Design review of a minibinder against a Mucilaginibacter DUF2846 protein

A tryptophan on one of the target's strands stood out in the modelled site, with acidic side chains and tyrosine-bearing loops nearby. The target was a DUF2846 domain-containing protein from Mucilaginibacter, and the binder was a helical miniprotein of 91 residues.

Target sequence: MKKVDLMKVINLILLSFFIQSSKAQNLRRDSSIHLDIEFGEHFKKDKVDLFINDSLIFKNAILTSNKYYGLTYVWVTVEKKNGRYFISTSETKTSYPITIDSEVGKINLRYHGKLKKFEIKSVRGKYVVFNTGRHSEITCTQTVRPPLFD

Starting binder: MTLMGQALEVLLNGSKAAKVKLLRILQKALEDDDPERNKKKILEALSKFLTEEEYKSFKKELEDKDIKELKAYAEHVLRMYKAWVEFEEEQ

Structure prediction before any mutation:
């Protein structure tokens, strides 16, 4: 018998939780995701400032990756509702209106004292994941599919 | 990720009534600010769906976890589920 990863069991239970509470007919037309930013693997109490199209979104966010999931639980989501844009973050939890062009062209991170710039193109997908690695490198991955952290 | 995908399919195909009951219990437990009541409610709900070995392993893991981390993970999973539903509707 292979060991069952207990955290994956928790994930499955929480996902079944979602599926029941968000039943397909429920609320999908209220808003849609325009941009989602996650911070994933290998962060170790790293401080960052995040900019979207030169607007400061959060300052001095502390990024620490959970070693089991490769997640920091720091996130930013921009949603579109009735032609208007709303932003929410892991710090605010609630959404508030933001003025943003229909296309997000850049995301900038101030990381270890240096400003790192990333060009975002909608054709590459609206899901953005930042990971770090050796020598303070930052990778930026865009996907069309929502990322699964495992 | 293969294990996660397979388990998600099993949960989607399970008993509707049992899933709804479990979801309501877990939702209420996660809303409680008292860490001990949260853990107790979660353990009671899960005892109906796990083998005895799985339950013992999960109970030990849950007792060792900070409830704040569990809530943060649940929040992440909720956000990704909404995203996934949108993705499926676009196909």
């Amino acid at each position: 018998m292979k060991k069952v990863d207990l955290m994956k069991v928790i994930n499955l239970i929480l996902l079944s939780f979602f599926i029941q509470s968000s039943k397909a007919q429920n609320l999908r037309r209220d808003s849609s995701i325009h941009l989602d930013i996650e911070f994933g693997e290998h962060f170790k109490k790293d401080k960052v400032d995040l900019f979207i199209n030169d607007s400061l979104i959060f300052k001095n966010a502390i990024l620490t990756s959970n070693k089991y999931y490769g997640l920091t639980y720091v996130w930013v989501t921009v949603e579109k509702k009735n032609g208007r844009y709303f932003i929410s973050t892991s710090e605010t939890k609630t959404s508030y209106p933001i003025t943003i062009d229909s296309e997000v062209g850049k995301i900038n991170l101030r990381y270890h004292g240096k400003l790192k710039k990333f060009e975002i193109k909608s054709v590459r997908g609206k899901y953005v994941v930042f990971n770090t690695g050796r020598h303070s490198e930052i990778t930026c991955t865009q996907t069309v599919r929502p990322p699964l952290f495992d | 990720m293969t294990l996660m995908g397979q388990a998600l399919e099993v949960l989607l195909n399970g008993s509707k009534a049992a899933k709804v009951k479990l979801l309501r219990i877990l939702q209420k437990a996660l809303e409680d600010d008292d860490p001990e009541r949260n853990k107790k409610k979660i353990l009671e709900a899960l005892s109906k769906f796990l083998t005895e070995e799985e339950y013992k392993s999960f109970k030990k893991e849950l007792e060792d976890k900070d409830i704040k981390e569990l809530k943060a993970y649940a929040e992440h999973v909720l956000r990704m589920y909404k995203a996934w539903v949108e993705f499926e509707e676009e196909q």

All structures and all changes in binding described here came from computation, and none from experiment. In the starting model, the binder's fifth helix ran across target Trp75, the neighbouring strands and the proline-containing tail, while its other helices lay mostly against a hydrophobic stretch near the target's N-terminus. Each step applied one or two mutations to the parent, meaning the best design up to that point, and was judged against it.

Step 1. Leu8→Phe enlarged a side chain in the binder's first helix that had rested on target Leu15. The variant was level with the parent by the score and was not kept. The new ring only grazed target Val9, and binder Glu75 stopped packing against target Lys93. The extra hydrophobic surface apparently found little to cover in this pose.

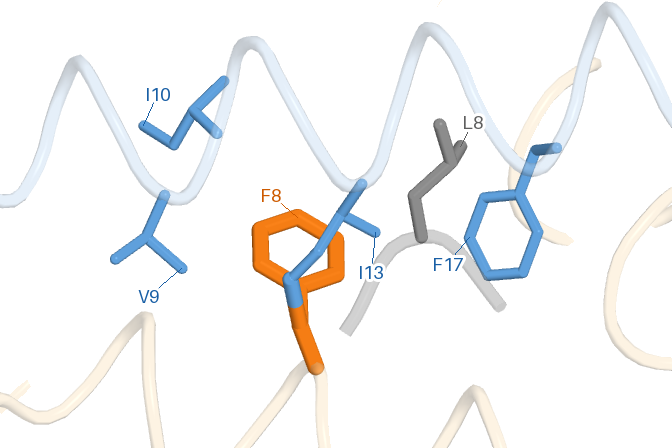
Leu8→Phe with target Val9, Ile10, Ile13 and Phe17, showing the old side chain in gray, the new one in orange and target residues in blue. In every panel, a dashed line is a polar contact in that particular model; a bond that most other predictions lack is treated as absent in the text.

Step 2. Ala74→Asp put a carboxylate in the binder's fifth helix, where a methyl group had touched target Leu14. By the score this was inferior, and the parent stayed. The variant could not be placed reliably on the target. A likely reason was the cost of stripping water from a charge beside hydrophobic residues that offered nothing to pair with it.

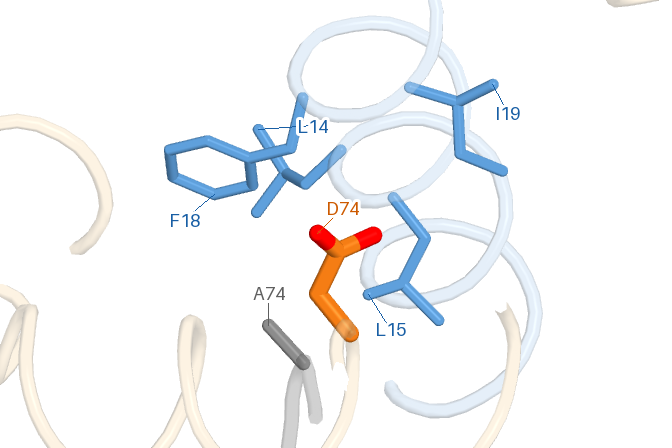
Ala74→Asp with target Leu14, Leu15, Phe18 and Ile19.

Step 3. In the binder's first helix, Ala7→Ile replaced a small residue that had lain against target Leu12. The result was far superior by the score and became the parent. Ile7 itself made no lasting contact with the target, but the binder shifted. Its Leu11, Leu23 and Leu46 left target Leu12, Phe17 and Ile13, respectively. In exchange, binder Met4 met target Tyr69, binder Glu61 met target Tyr68, and binder Glu75 gained a hydrogen bond to target Trp75. The benefit therefore seemed indirect: the bulkier, branched side chain may have favored a placement that relied less on the N-terminal stretch and more on the tyrosine loop.

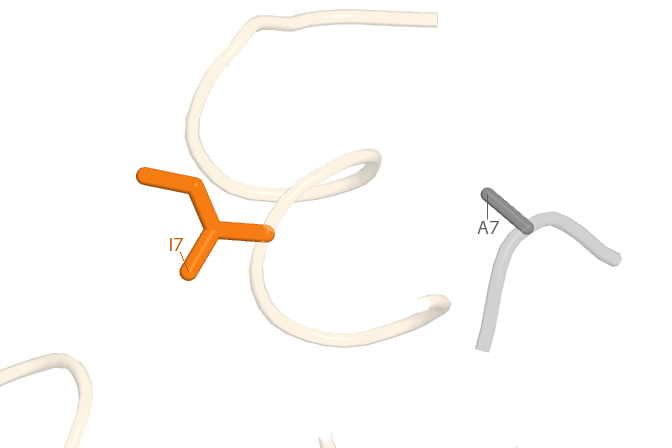
Ala7→Ile, with no target residue near enough to be drawn.

Step 4. Glu61→Leu changed a residue in the binder's fourth helix that had packed against target Tyr68 and Tyr69 and hydrogen-bonded to the latter. This proved far inferior by the score and was dropped. Leu61 made only glancing contact with Tyr68, the pose moved, and binder Met4 lost target Tyr69. Leucine is close to glutamate in size but its side chain cannot accept a hydrogen bond, which suggested that the polar link helped position the binder on this loop.

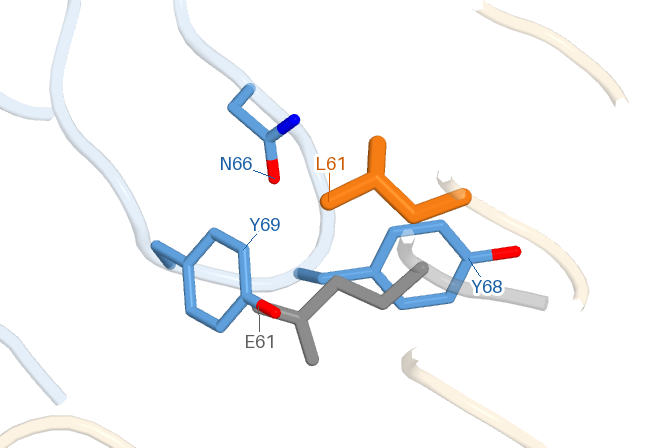
Glu61→Leu with target Asn66, Tyr68 and Tyr69.

Step 5. Leu30→Ser/Glu61→Phe altered two binder residues: a second-helix leucine with no persistent target contact, and the same glutamate beside target Tyr68 and Tyr69. The pair was far inferior by the score, so the parent stood. No dependable pose emerged. Loss of the glutamate's hydrogen bond would fit both this step and the previous one, but serine might also have weakened the binder's own helical packing, and the two effects could not be separated.

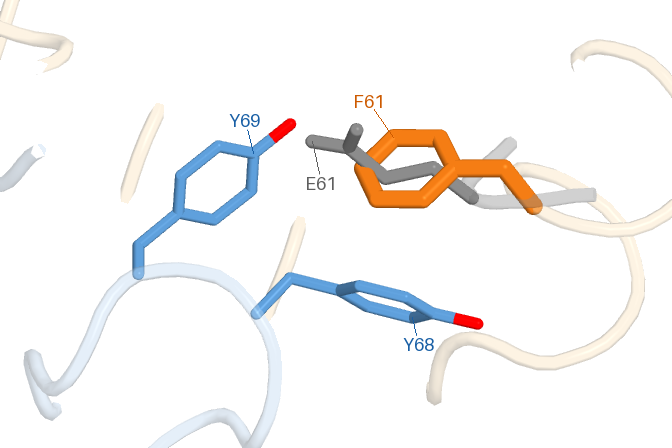
Glu61→Phe with target Tyr68 and Tyr69.

Step 6. Near the end of the binder's fifth helix, Phe87→Asp replaced a ring that had covered target Val144, Arg145 and Pro146. The variant, far inferior by the score, was discarded. It adopted a different pose in which Asp87 had no stable partner, despite the possibility of pairing with the arginine. This part of the target's tail probably called for a broad nonpolar surface, which a short, charged side chain could not supply.

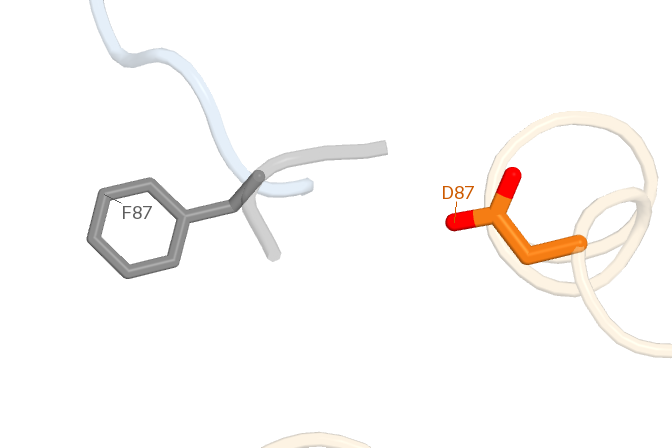
Phe87→Asp, with no target residue within drawing distance.

Step 7. His76→Asp acted on the middle of the binder's fifth helix, where the histidine had nestled among target Leu71, Tyr73 and Phe149. By the score it was far inferior, and it was not carried forward. The model gave no trustworthy placement from which to read new contacts. Aspartate presumably lost the ring's packing and brought a negative charge into a largely hydrophobic niche, with target Glu38 nearby as a possible source of repulsion.

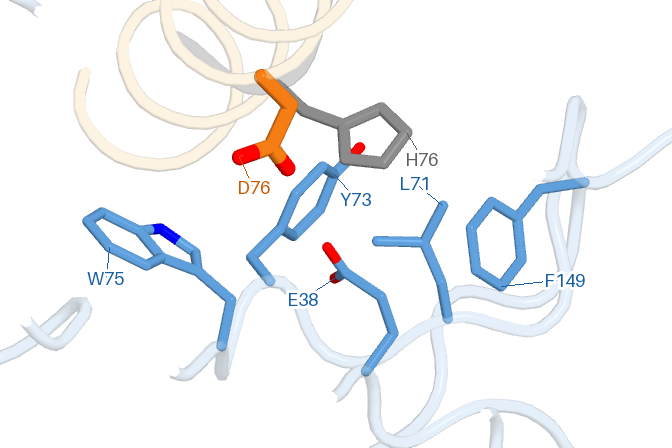
His76→Asp with target Glu38, Leu71, Tyr73, Trp75 and Phe149.

Step 8. Gln27→Arg/Lys68→Glu changed the binder's second and fifth helices. The glutamine had hydrogen-bonded to target Gln25, whereas the lysine had no regular partner on the target. Together the mutations were superior by the score, and both passed into the new parent. The pose shifted, yet neither new side chain held a consistent target contact. The contacts did not explain the gain, and neither mutation could be credited alone.

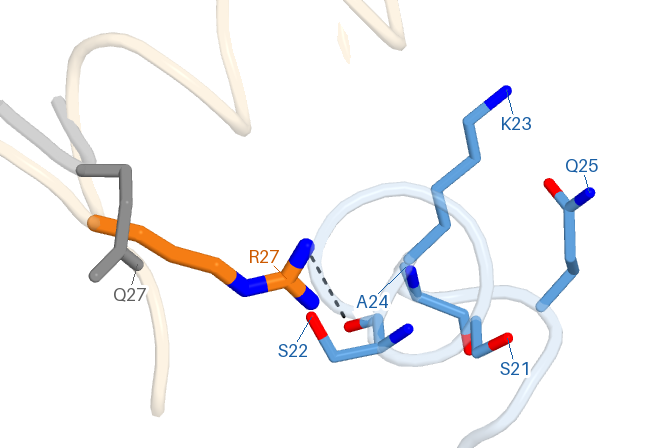
Gln27→Arg with the target segment from Ser21 to Gln25.

Step 9. Arg79→Gln removed a positive charge from the binder's fifth helix. The arginine had formed salt bridges with target Asp36 and Glu38, lain against target Trp75 and hydrogen-bonded to target Thr77. The outcome was far inferior by the score, leaving the parent unchanged. No convincing complex was predicted. Glutamine can still form hydrogen bonds, but it is shorter and neutral, so this site probably depended on the arginine's charge, its reach or both.

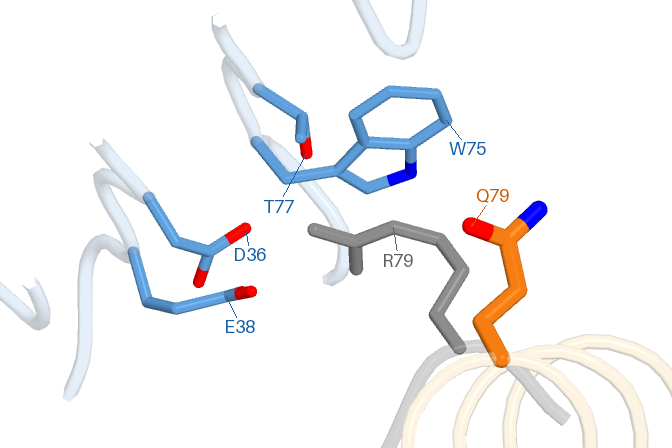
Arg79→Gln with target Asp36, Glu38, Trp75 and Thr77.

Step 10. Leu8→Phe came up again, now in a parent whose Leu8 just brushed target Leu148. This time it was superior by the score and was retained. Phe8 packed against Leu148, although binder Thr2 lost its contact with target Asp150 and binder Lys65 its hydrogen bond to target Tyr69. The larger ring plausibly closed a gap that leucine had left. In step 1 this position had faced a different part of the target, which could explain why the same mutation had made no difference there.

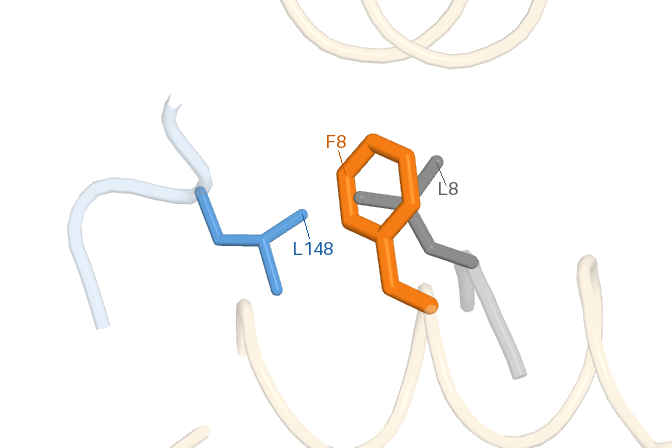
Leu8→Phe with target Leu148.

Step 11. Lys82→Arg exchanged one basic residue for another at a fifth-helix position of the binder that had formed a salt bridge with target Glu79. The score was essentially unchanged, and lysine stayed. Arginine preserved the bridge and added packing against target Ile33. Either positive side chain seemed sufficient, with the added contact contributing little.

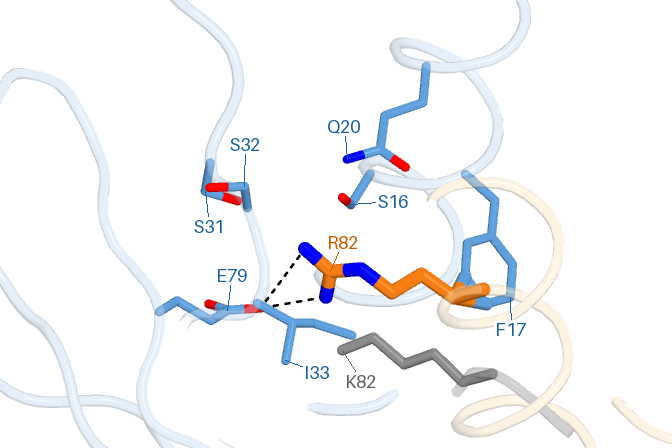
Lys82→Arg with target residues including Ser31, Ser32, Ile33 and Glu79.

Step 12. Tyr73→Phe removed the hydroxyl from a ring in the binder's fifth helix that had leaned on the target's identically numbered Tyr73. Variant and parent were comparable by the score, so the parent remained. Phe73 touched target Tyr69 as well as target Tyr73. Binder Met4 gained contact with target Phe149, and binder His76 with target Tyr73. Meanwhile binder Glu69 lost its hydrogen bond to target Tyr73, and binder Phe87 lost target Val144. These exchanges may have balanced, and the binder's hydroxyl appeared dispensable.

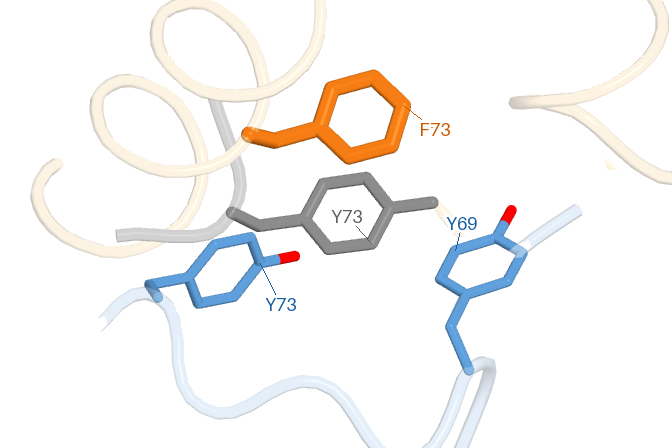
Binder Tyr73→Phe with target Tyr69 and Tyr73.

Step 13. Phe8→Tyr/Asp64→Phe modified the binder ring that sat on target Leu148 and replaced an aspartate in the fourth helix. That aspartate had formed a salt bridge with target Lys67 and had both packed against and hydrogen-bonded to target Tyr68. The combination was inferior by the score and was set aside. Tyr8 still lay on Leu148, but Phe64 scarcely reached Tyr68. The pose shifted, with binder His76 gaining contact with target Tyr73 and binder Glu69 losing its hydrogen bond to it. Loss of the aspartate's polar contacts was the likelier cause, though neither mutation was tested alone.

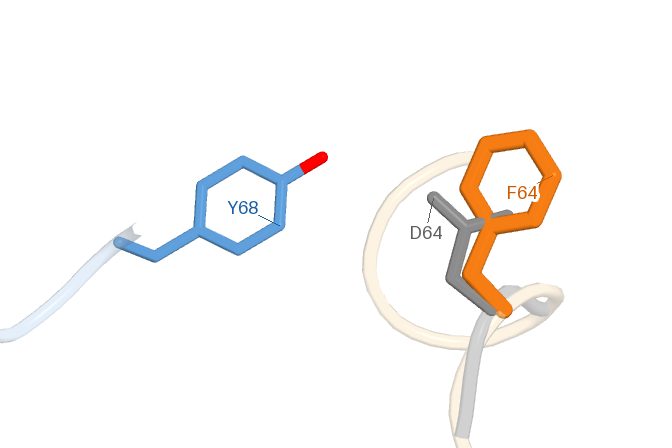
Asp64→Phe with target Tyr68.

Step 14. Phe58→Tyr added a hydroxyl to a residue in the binder's fourth helix that had no sustained target contact in the parent. By the score the two designs were about equal, and phenylalanine was kept. Tyr58 did not engage the target either, consistent with a conservative change outside the interface.

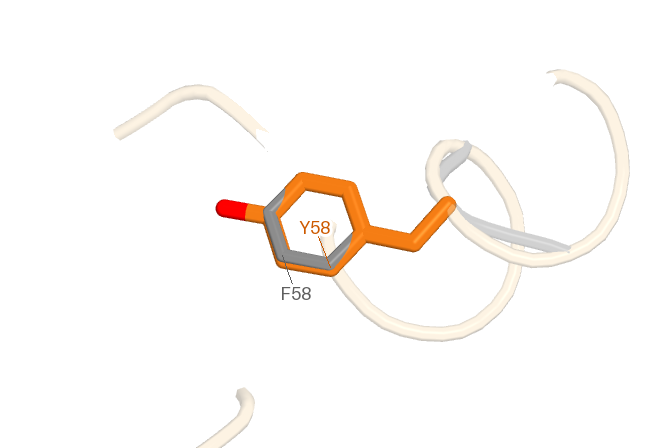
Phe58→Tyr, with no target residue close enough to show.

Step 15. Arg79→Glu reversed the charge of the binder residue that had bridged target Asp36 and Glu38 while contacting target Trp75 and Thr77. It was far inferior by the score and was rejected. The binder again had no reliable placement. Repulsion from the two target acids was plausible, but neutral glutamine had also fared badly, so losing the arginine's interactions was the simplest explanation for both results.

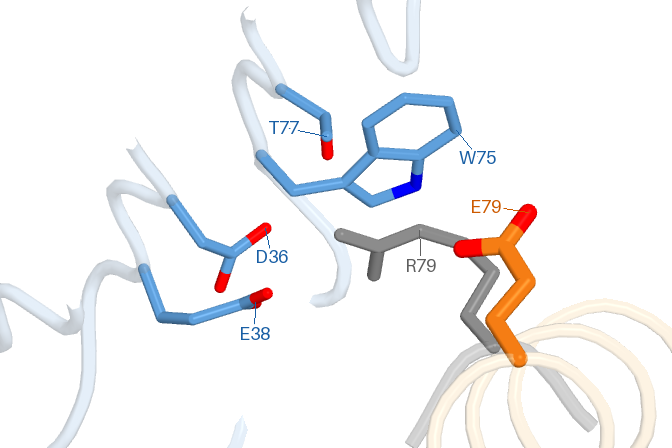
Arg79→Glu with target Asp36, Glu38, Trp75 and Thr77.

The best design overall was the one from step 10, carrying Ala7→Ile/Leu8→Phe/Gln27→Arg/Lys68→Glu. It was far superior to the starting binder by the score, and its interface was predicted with confidence.

Final binder: MTLMGQIFEVLLNGSKAAKVKLLRILRKALEDDDPERNKKKILEALSKFLTEEEYKSFKKELEDKDIEELKAYAEHVLRMYKAWVEFEEEQ

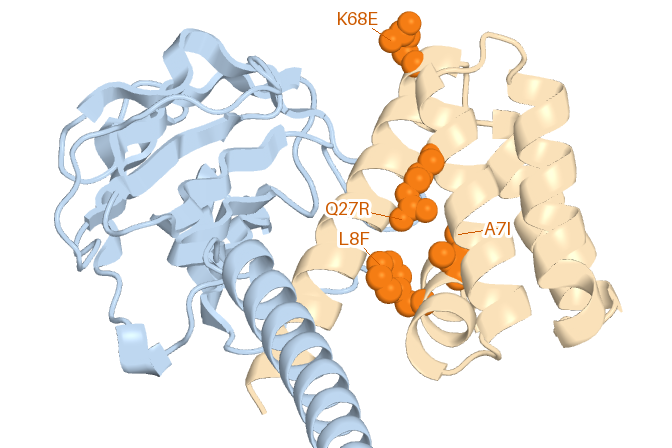
The whole final complex, with the target in pale blue, the binder in pale orange and the side chains that differ from the start as orange spheres.

The predictions favored a binder whose fifth helix carried most of the interface. On that helix they called for arginine at 79 to meet target Asp36, Glu38 and Trp75, a ring such as histidine at 76 against target Leu71 and Phe149, and a large nonpolar side chain at 87 over target Val144 to Pro146. Lysine or arginine served at binder position 82, and tyrosine or phenylalanine at 73. Binder Met80, Ala83 and Trp84 also covered the target's tail, and binder Glu86 and Glu90 paired with target Lys126, but those positions were never varied.

Beyond that helix, the predictions favored polar, acidic partners for the target loop from Lys67 to Tyr69: binder Glu61 and, less certainly, Asp64. They preferred phenylalanine at binder position 8 once it faced target Leu148. They also favored binder Ile7 and the Arg27/Glu68 pair, none of which held the target directly. The changes to avoid were removing the binder's Arg79, putting aspartate where the binder met hydrophobic target surface, and trading its hydrogen-bonding acids at the tyrosine loop for hydrophobic side chains.